Target, hydrogenase maturation factor HypA from Chloroflexota (possibly a single domain of it): MISNPRMRELAAIQSILTKALLQARESNAKRIKSLRVALGEISELDRDSIQKHWDELSRGTPAERAQLHFRLIHAEVQCMACFKKYHPLDGKIHCPHCGSYGAKVLSGEEFYLEAIELDDE
Starting binder, a minibinder of 71 residues: QPKIGKFTLEFEGKEFEIEVEIDGISGEEFIKRFLEQVDARVPPDLIRGRKFLIRMILIAFRLYRRKLRNQ

Predicted complex (target, then binder):
Amino acid sequence: MISNPRMRELAAIQSILTKALLQARESNAKRIKSLRVALGEISELDRDSIQKHWDELSRGTPAERAQLHFRLIHAEVQCMACFKKYHPLDGKIHCPHCGSYGAKVLSGEEFYLEAIELDDE
Amino acid sequence: QPKIGKFTLEFEGKEFEIEVEIDGISGEEFIKRFLEQVDARVPPDLIRGRKFLIRMILIAFRLYRRKLRNQ
């Protein structure tokens, strides 16, 4: 049962941790120094929530104390009335070109592991 | 002090300003409060596609929340 938003958050963060630990294991690294995570600016998850759950889930693993670096992916949507693409900004919720409220999300909801940095040992 | 989000809606050339307290609330609660303001201020015959409005409200909430955390 993963329809609970909190459980979905935990599962997504756990998936990143699992991928990072596998990469560290394949490289025989003792510790992960940092991770770069791509995060969409309209993603369900935010930085504070991710950091809190990361601190809990990574405790006792090689990823404990690893620094999280977030790369922001800008939101882009396509208006379904006029089909122009735009970046939703500043709390305006209508298309800036035609005033419509129907839009398809093209980017900005991402959350994935992009890279890890391992210690040399 | 409570954080109040200010949002502008436009329906058929008319502008409506919506203010919602957003500190410490979920996206679901934000949508509920936002829609209550819309229903109180915007004539119902101007609202087309309530489902699409709700989605854009959620996007606006996420952008505003991120903006507040960058202060």

The target site is built mostly from loops. One stretch runs from Glu41 to Asp46, another from Pro88 to His94, and a third lies around Tyr101. Acidic residues (Glu41, Glu44, Asp46, Asp48, Asp90, Glu109) sit among greasy ones such as Ile42, Leu89 and Ile93. The binder meets this surface with its first strand and its second helix. Nothing here is measured in a laboratory: the structures are modelled, and each effect is called from a prediction model's own score for the interface. Every variant is built on the incumbent, the best design so far.

## M56R on helix 2

What happens when Met56 of the binder, a flexible greasy residue in the middle of helix 2, becomes a long, positively charged arginine?

The variant ranks better and becomes the incumbent. Met56 packs against the target's Ile93 and Tyr101. Arg56 keeps both contacts, and its side chain adds hydrogen bonds to the backbone of Leu89, Lys92 and Ile93. Nearby, the binder's Arg62 gains a salt bridge with Glu109, while Phe7 loses its packing on Gly91. The likely gain is polar bonding that methionine cannot offer.

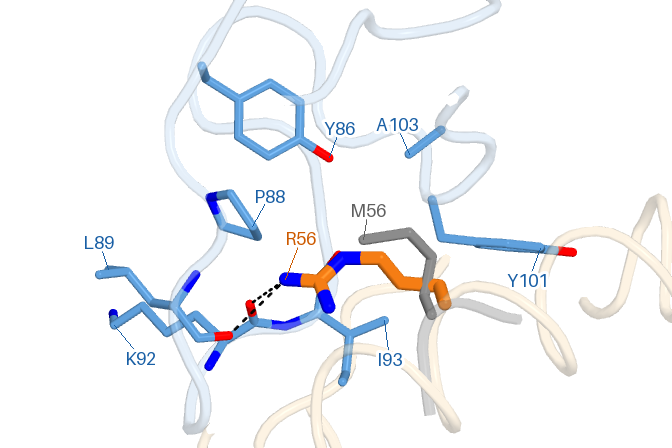
Close-up of M56R, old side chain gray and new one orange, with target residues Tyr86, Pro88, Leu89, Lys92, Ile93, Tyr101 and Ala103 in blue. The close-ups each come from a single predicted structure, whose polar contacts are dashed; some don't hold up in repeat predictions, and the text doesn't count them.

## E10D on strand 1

Glu10 sits on the binder's first strand. Does it matter if the acid is kept but shortened to aspartate?

Hardly: the variant ranks about the same, and the incumbent stays. Glu10 packs on the target's His94, whereas Asp10 only grazes His94 and Gly99. A backbone hydrogen bond from Thr8 to Gly91 also goes, as do contacts of Phe7 with Asp90 and Phe52 with Gly102. Those losses would suggest a worse result, so the contacts do not explain the tie, though the unchanged charge may help.

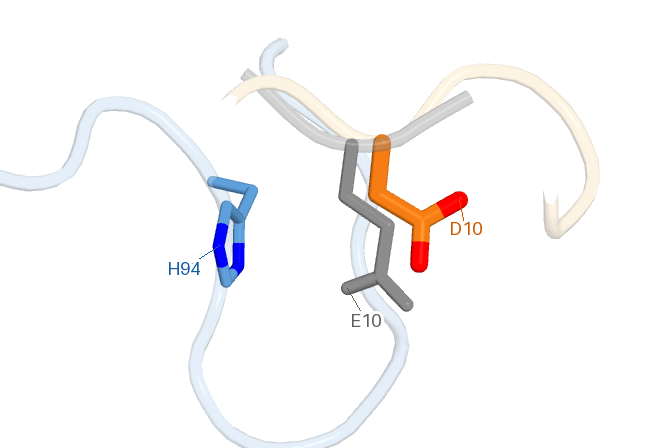
Close-up of E10D, with the target's His94 drawn.

## R62V/R69Y on helix 2

Two arginines on helix 2 change together, Arg62 to small, greasy valine and Arg69 to aromatic tyrosine. How does the helix fare?

The variant ranks far worse, and the model no longer places the binder with confidence. In the incumbent, Arg62 hydrogen-bonds to the backbone of Ile42, packs along Ile42, Ser43 and Glu44, and forms a salt bridge with Glu109. Arg69 pairs with Asp46. Neither replacement carries a charge to meet these acids, which probably hurts, but the pair cannot show which edit costs more. The incumbent is kept.

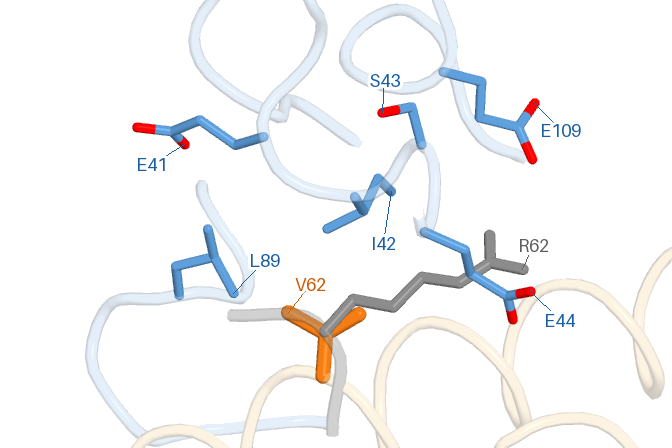
Close-up of R62V, with target residues Glu41, Ile42, Ser43, Glu44, Leu89 and Glu109 drawn.

## A60L on helix 2

Ala60 is a small residue on helix 2. Would a larger, greasier leucine use the space better?

No, the variant ranks worse and is dropped. Ala60 rests on the target's Asp90, and Leu60 reaches both Asp90 and Gly91. Meanwhile the binder's Phe7 and Tyr64 both lose their contacts with Asp90. A plausible reading is that the added bulk crowds out its neighbours.

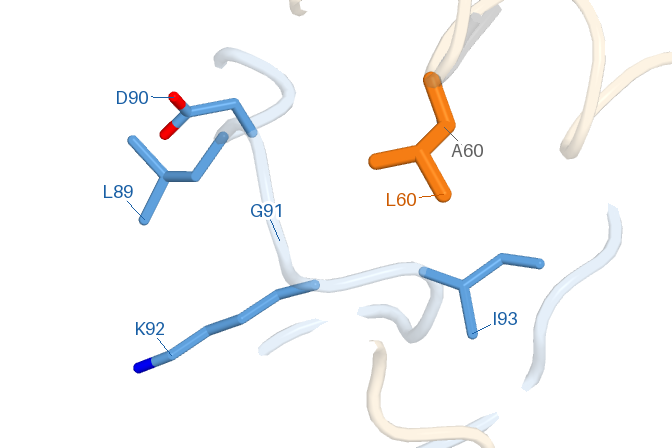
Close-up of A60L, with target residues Leu89, Asp90, Gly91, Lys92 and Ile93 drawn.

## F11L/G49N on strand 1 and a loop

Here Phe11 on strand 1 becomes the smaller, non-aromatic leucine, while Gly49, in the loop before helix 2, becomes polar asparagine. What does the pair do?

Together they rank better, and the variant is the new incumbent. Position 11 packs on the target's Tyr101 before and after. Gly49 scarcely meets Tyr101, while Asn49 makes a hydrogen bond to it through its own backbone. That extra bond may contribute, but the edits arrive together, so neither earns the credit alone.

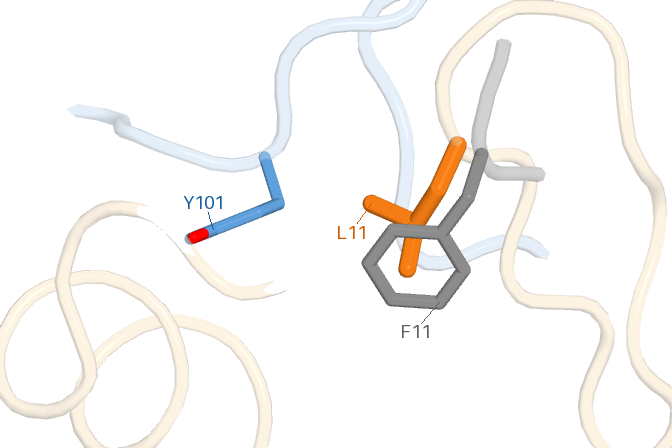
Close-up of F11L, with the target's Tyr101 drawn.

## N49W in the loop

Asn49 now stands in the loop before helix 2. Could a large aromatic tryptophan do more there?

It ranks worse, so asparagine remains. The listed contact is identical in both: residue 49 bonds to the target's Tyr101 through its backbone. The contacts therefore do not account for the drop. Tryptophan's bulk, or the loss of a polar side chain, may be to blame.

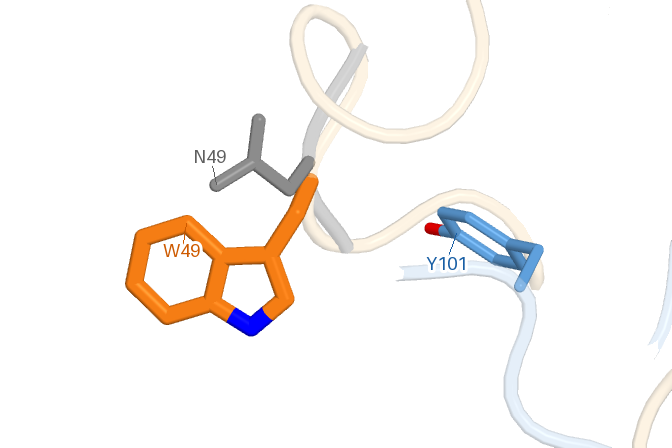
Close-up of N49W, with the target's Tyr101 drawn.

## F52W/L63H on helix 2

Phe52 becomes the larger aromatic tryptophan, and Leu63, further along the same helix, becomes polar histidine. Can the interface absorb both?

It cannot: the variant ranks far worse and loses its confident placement, leaving the incumbent as it was. Phe52 packs on the target's Met80, Tyr101 and Gly102. Leu63 packs across Glu41, Ile42, Pro88, Leu89 and Asp90. Putting a polar ring in place of leucine may weaken that greasy contact, though the pair does not separate the two effects.

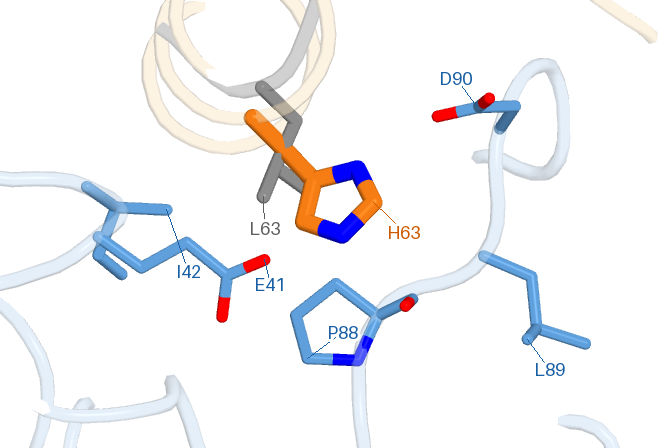
Close-up of L63H, with target residues Glu41, Ile42, Pro88, Leu89 and Asp90 drawn.

## R56L on helix 2

Suppose Arg56 gives way to leucine, greasy and uncharged. Is packing alone enough at this position?

Apparently not, since the variant ranks far worse. Leu56 still packs on the target's Ile93 and Tyr101 and adds Ala103, but the arginine's hydrogen bonds to the backbone of Lys92 and Ile93 vanish. Ala60 gains Ile93, while Phe7 loses Asp90 and Ile59 loses Val105. The missing polar bonds are the likeliest cost. Arg56 stays.

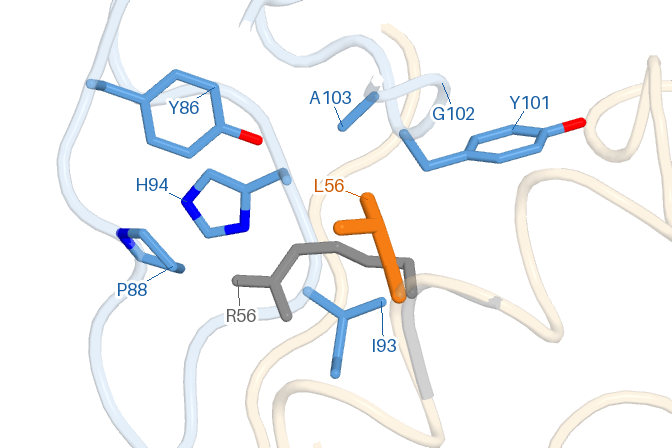
Close-up of R56L, with target residues Tyr86, Pro88, Ile93, His94, Tyr101, Gly102 and Ala103 drawn.

## Y64K on helix 2

Tyr64 lies on helix 2. What if its aromatic ring is exchanged for the flexible, positively charged chain of lysine?

The variant ranks far better and takes over as the incumbent. Tyr64 packs on the target's Asp90. Lys64 does too, and adds a salt bridge to it. Lys67 gives up its own salt bridge with Asp90 but still packs there, Arg56 gains a hydrogen bond to Tyr86, and Arg66 gains one to the backbone of Glu41. Contacts from Phe7 to Asp90 and Phe34 to Ile93 disappear. Opposite charges meeting at Asp90 probably matter most.

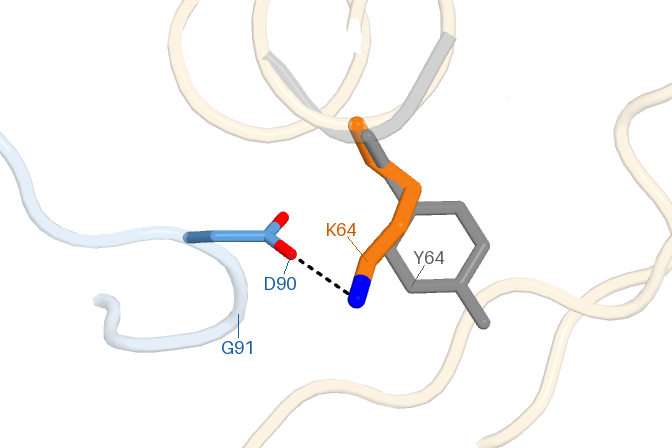
Close-up of Y64K, with target residues Asp90 and Gly91 drawn.

## I47R in the loop

Ile47 sits in the loop, at the edge of the contact. Does swapping its greasy side chain for a charged arginine help?

The variant ranks worse and is not carried forward. Ile47 only brushes the target's Tyr101, and Arg47 finds no steady partner. Around it, Arg48 and Asn49 lose their backbone hydrogen bonds to Tyr101, and Thr8 loses one to Ile93. Leu9 gains packing on Tyr101, and Glu10 gains a backbone bond to it. The net loss of backbone bonds may explain the fall.

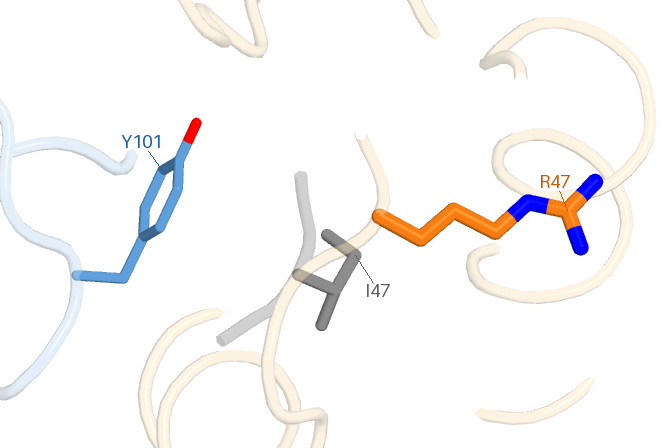
Close-up of I47R, with the target's Tyr101 drawn.

## R66P on helix 2

Arg66 is in the body of helix 2. What follows from replacing it with proline, a rigid and uncharged residue?

The variant ranks far worse, with no dependable placement on the target. Arg66 packs on Leu39, Glu41 and Leu72, and its side chain hydrogen-bonds to the backbone of Gly40 and Glu41. Besides losing those contacts, proline tends to disrupt a helix when placed inside one, which probably does the greater damage. The incumbent is unchanged.

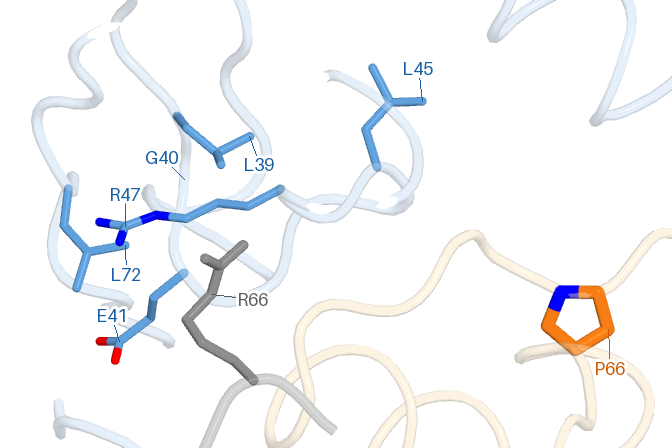
Close-up of R66P, the variant laid onto the earlier design's pose, with target residues Leu39, Gly40, Glu41, Leu45, Arg47 and Leu72 drawn.

## R56L beside Lys64

The leucine edit at position 56 returns, this time with Lys64 next to it on the helix. Does the new background change the answer?

It does not; the variant again ranks far worse. Arg56 now has a hydrogen bond to the target's Tyr86 as well as those to the backbone of Lys92 and Ile93, and leucine loses them all. It keeps Ile93 and Tyr101 and adds Ala103. Phe7, Phe34 and Ala60 also gain contact with Ile93, yet this extra greasy packing does not seem to repay the lost polar bonds.

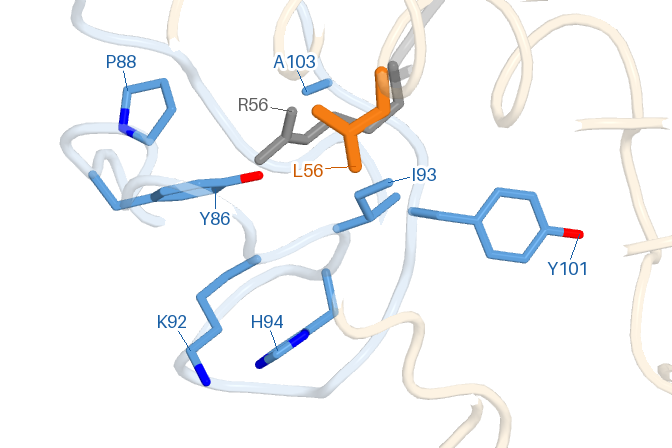
Close-up of R56L in the Lys64 background, with target residues Tyr86, Pro88, Lys92, Ile93, His94, Tyr101 and Ala103 drawn.

## R65Y on helix 2

Arg65 faces the loop that contains Asp46. Can an uncharged aromatic tyrosine replace it?

Not without cost: the variant ranks worse. Arg65 forms a salt bridge with the target's Asp46 and hydrogen-bonds to the backbone of Ser43 and Glu44, while Tyr65 merely skims Asp46. New salt bridges from Arg62 to Glu44 and Arg69 to Asp48 do not make up the difference. Lost charge pairing is the probable reason, and arginine is retained.

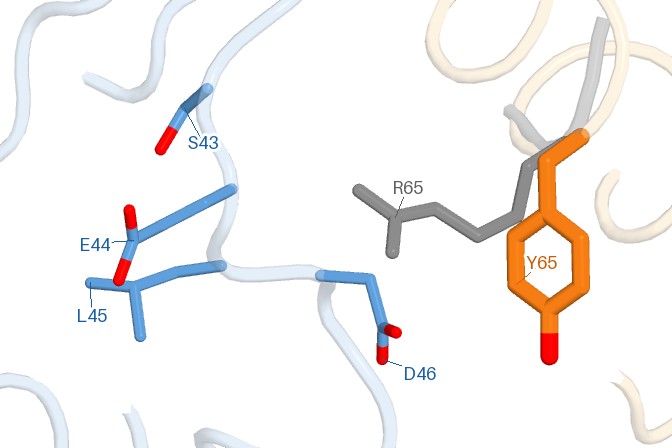
Close-up of R65Y, with target residues Ser43, Glu44, Leu45 and Asp46 drawn.

## T8A/R66S on strand 1 and helix 2

Thr8 on strand 1 becomes plain alanine, and Arg66 on helix 2 becomes short, polar serine. How much do these side chains contribute?

Little, it seems, as the variant ranks about the same and the incumbent holds. Position 8 bonds to the target's Gly91 and Ile93 through its backbone, which alanine preserves. Ser66 keeps only the packing on Glu41. Arg69 shifts its salt bridge from Asp46 to Asp48, which may offset some of the loss.

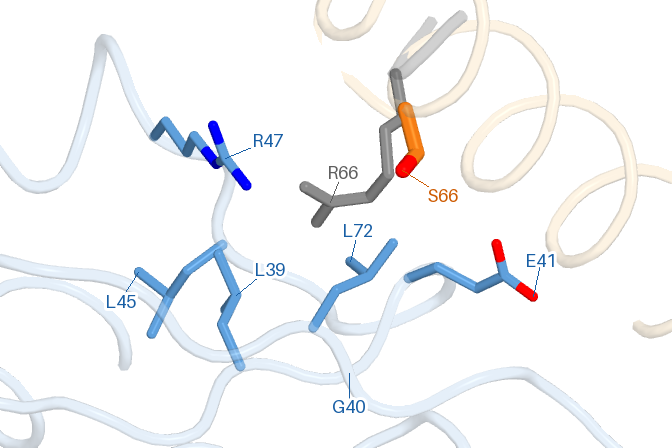
Close-up of R66S, with target residues Leu39, Gly40, Glu41, Leu45, Arg47 and Leu72 drawn.

## R56W on helix 2

Tryptophan is large and aromatic, with some capacity for hydrogen bonding. Does it suit position 56?

The variant ranks far worse, and Arg56 remains. Trp56 packs widely, on the target's Tyr86, Pro88, Ile93, Tyr101 and Ala103, and its side chain bonds to the backbone of Tyr101. It gives up arginine's bonds to Tyr86, Lys92 and Ile93. More contact is evidently not enough here, perhaps because the positive charge is gone.

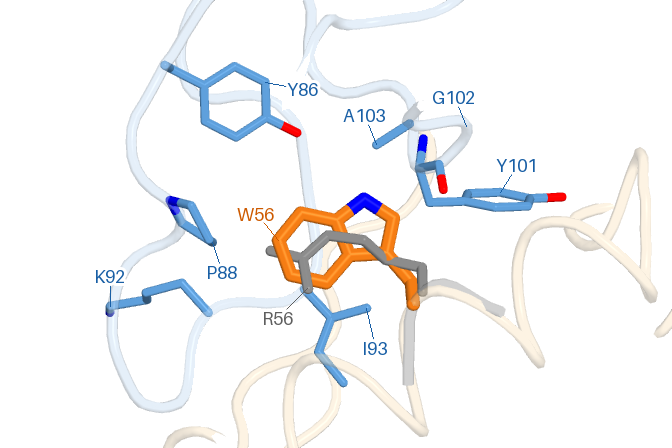
Close-up of R56W, with target residues Tyr86, Pro88, Lys92, Ile93, Tyr101, Gly102 and Ala103 drawn.

## K6L/L63N on strand 1 and helix 2

Lys6, near the start of strand 1, becomes greasy leucine while Leu63 on helix 2 becomes polar asparagine. Does the complex hold?

The variant ranks far worse, and its predicted placement falls apart. Lys6 hardly meets the target's Gly91, whereas Leu63 packs on Glu41, Pro88, Leu89 and Asp90. The loss of greasy packing at 63 is a reasonable suspect, but the paired edits leave it unproven. The incumbent continues.

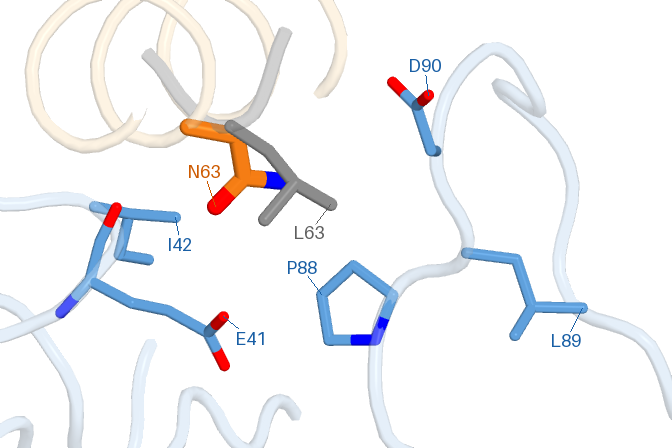
Close-up of L63N, the variant laid onto the earlier design's pose, with target residues Glu41, Ile42, Pro88, Leu89 and Asp90 drawn.

## R56N on helix 2

Asparagine is polar like arginine, but short and uncharged. Is polarity sufficient at position 56?

Only in part, for the variant ranks worse. Asn56 hydrogen-bonds to the backbone of the target's Ile93, Gly102 and Ala103 and packs on Ile93, Tyr101 and Gly102. The bonds to Tyr86 and Lys92 are lost, as is Arg66's bond to the backbone of Glu41. Arginine's length and charge probably both count, so it stays.

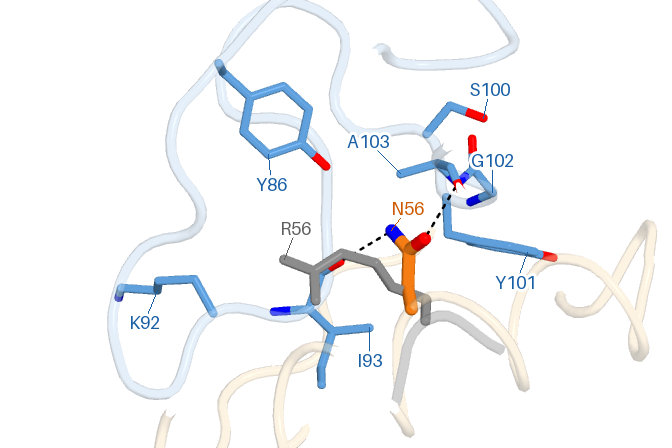
Close-up of R56N, with target residues Tyr86, Lys92, Ile93, Ser100, Tyr101, Gly102 and Ala103 drawn.

## F7H on strand 1

Phe7 is a greasy aromatic on strand 1. Will histidine, a smaller and more polar ring, serve as well?

It ranks far worse and is set aside. Phe7 packs on the target's Gly91. His7 packs on Ile93 instead, and its side chain hydrogen-bonds to the backbone of Asp90. Arg56 loses its bond to Tyr86, and Arg66 loses one to the backbone of Glu41. The likely problem is a more polar ring where a greasy one fits.

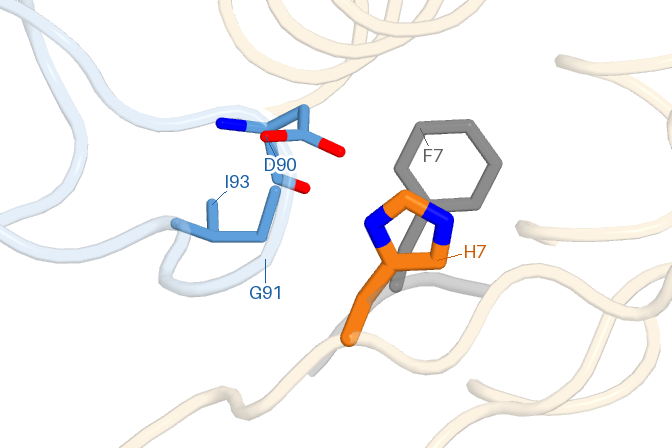
Close-up of F7H, with target residues Asp90, Gly91 and Ile93 drawn.

## What this target wants from a binder

The overall best is the Y64K variant, which also carries M56R, F11L and G49N. It ranks far better than the starting design.

Final binder: QPKIGKFTLELEGKEFEIEVEIDGISGEEFIKRFLEQVDARVPPDLIRNRKFLIRRILIAFRLKRRKLRNQ

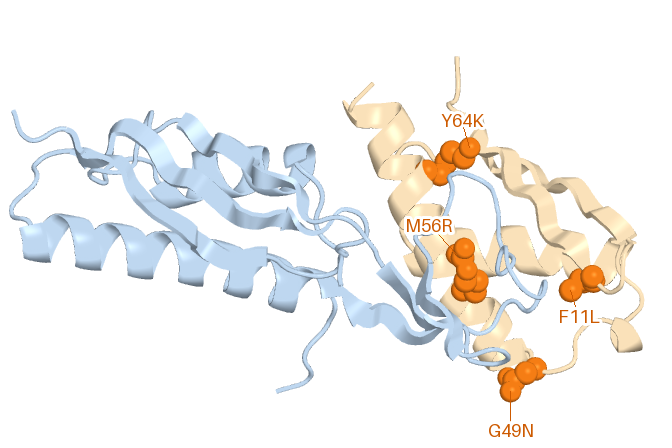
The whole final complex, target pale blue and binder pale orange, with the side chains that differ from the start as orange spheres.

The predictions favor a positively charged helix 2 against an acidic, loop-rich surface. Position 56 gives the clearest lesson: arginine ranks above methionine, leucine, tryptophan and asparagine, so packing or polarity alone falls short. Lysine at 64 suits Asp90, and arginine at 65 suits Asp46. Arginines at 62 and 69 also look valuable, though they are only tested together.

Greasy side chains matter in between. Phenylalanine is preferred to histidine at 7. Leucine at 63 looks important, since both variants that make it polar collapse, but each carries a second edit. Small alanine is better than leucine at 60.

In the loop, isoleucine at 47 and asparagine at 49 are preferred to arginine and tryptophan, while the separate shares of F11L and G49N remain unknown. Position 10 accepts either acid. Position 66 appears to tolerate serine, at least alongside T8A, but not proline. The predictions thus advise against removing charge opposite the acids, adding bulk at 60, or breaking helix 2.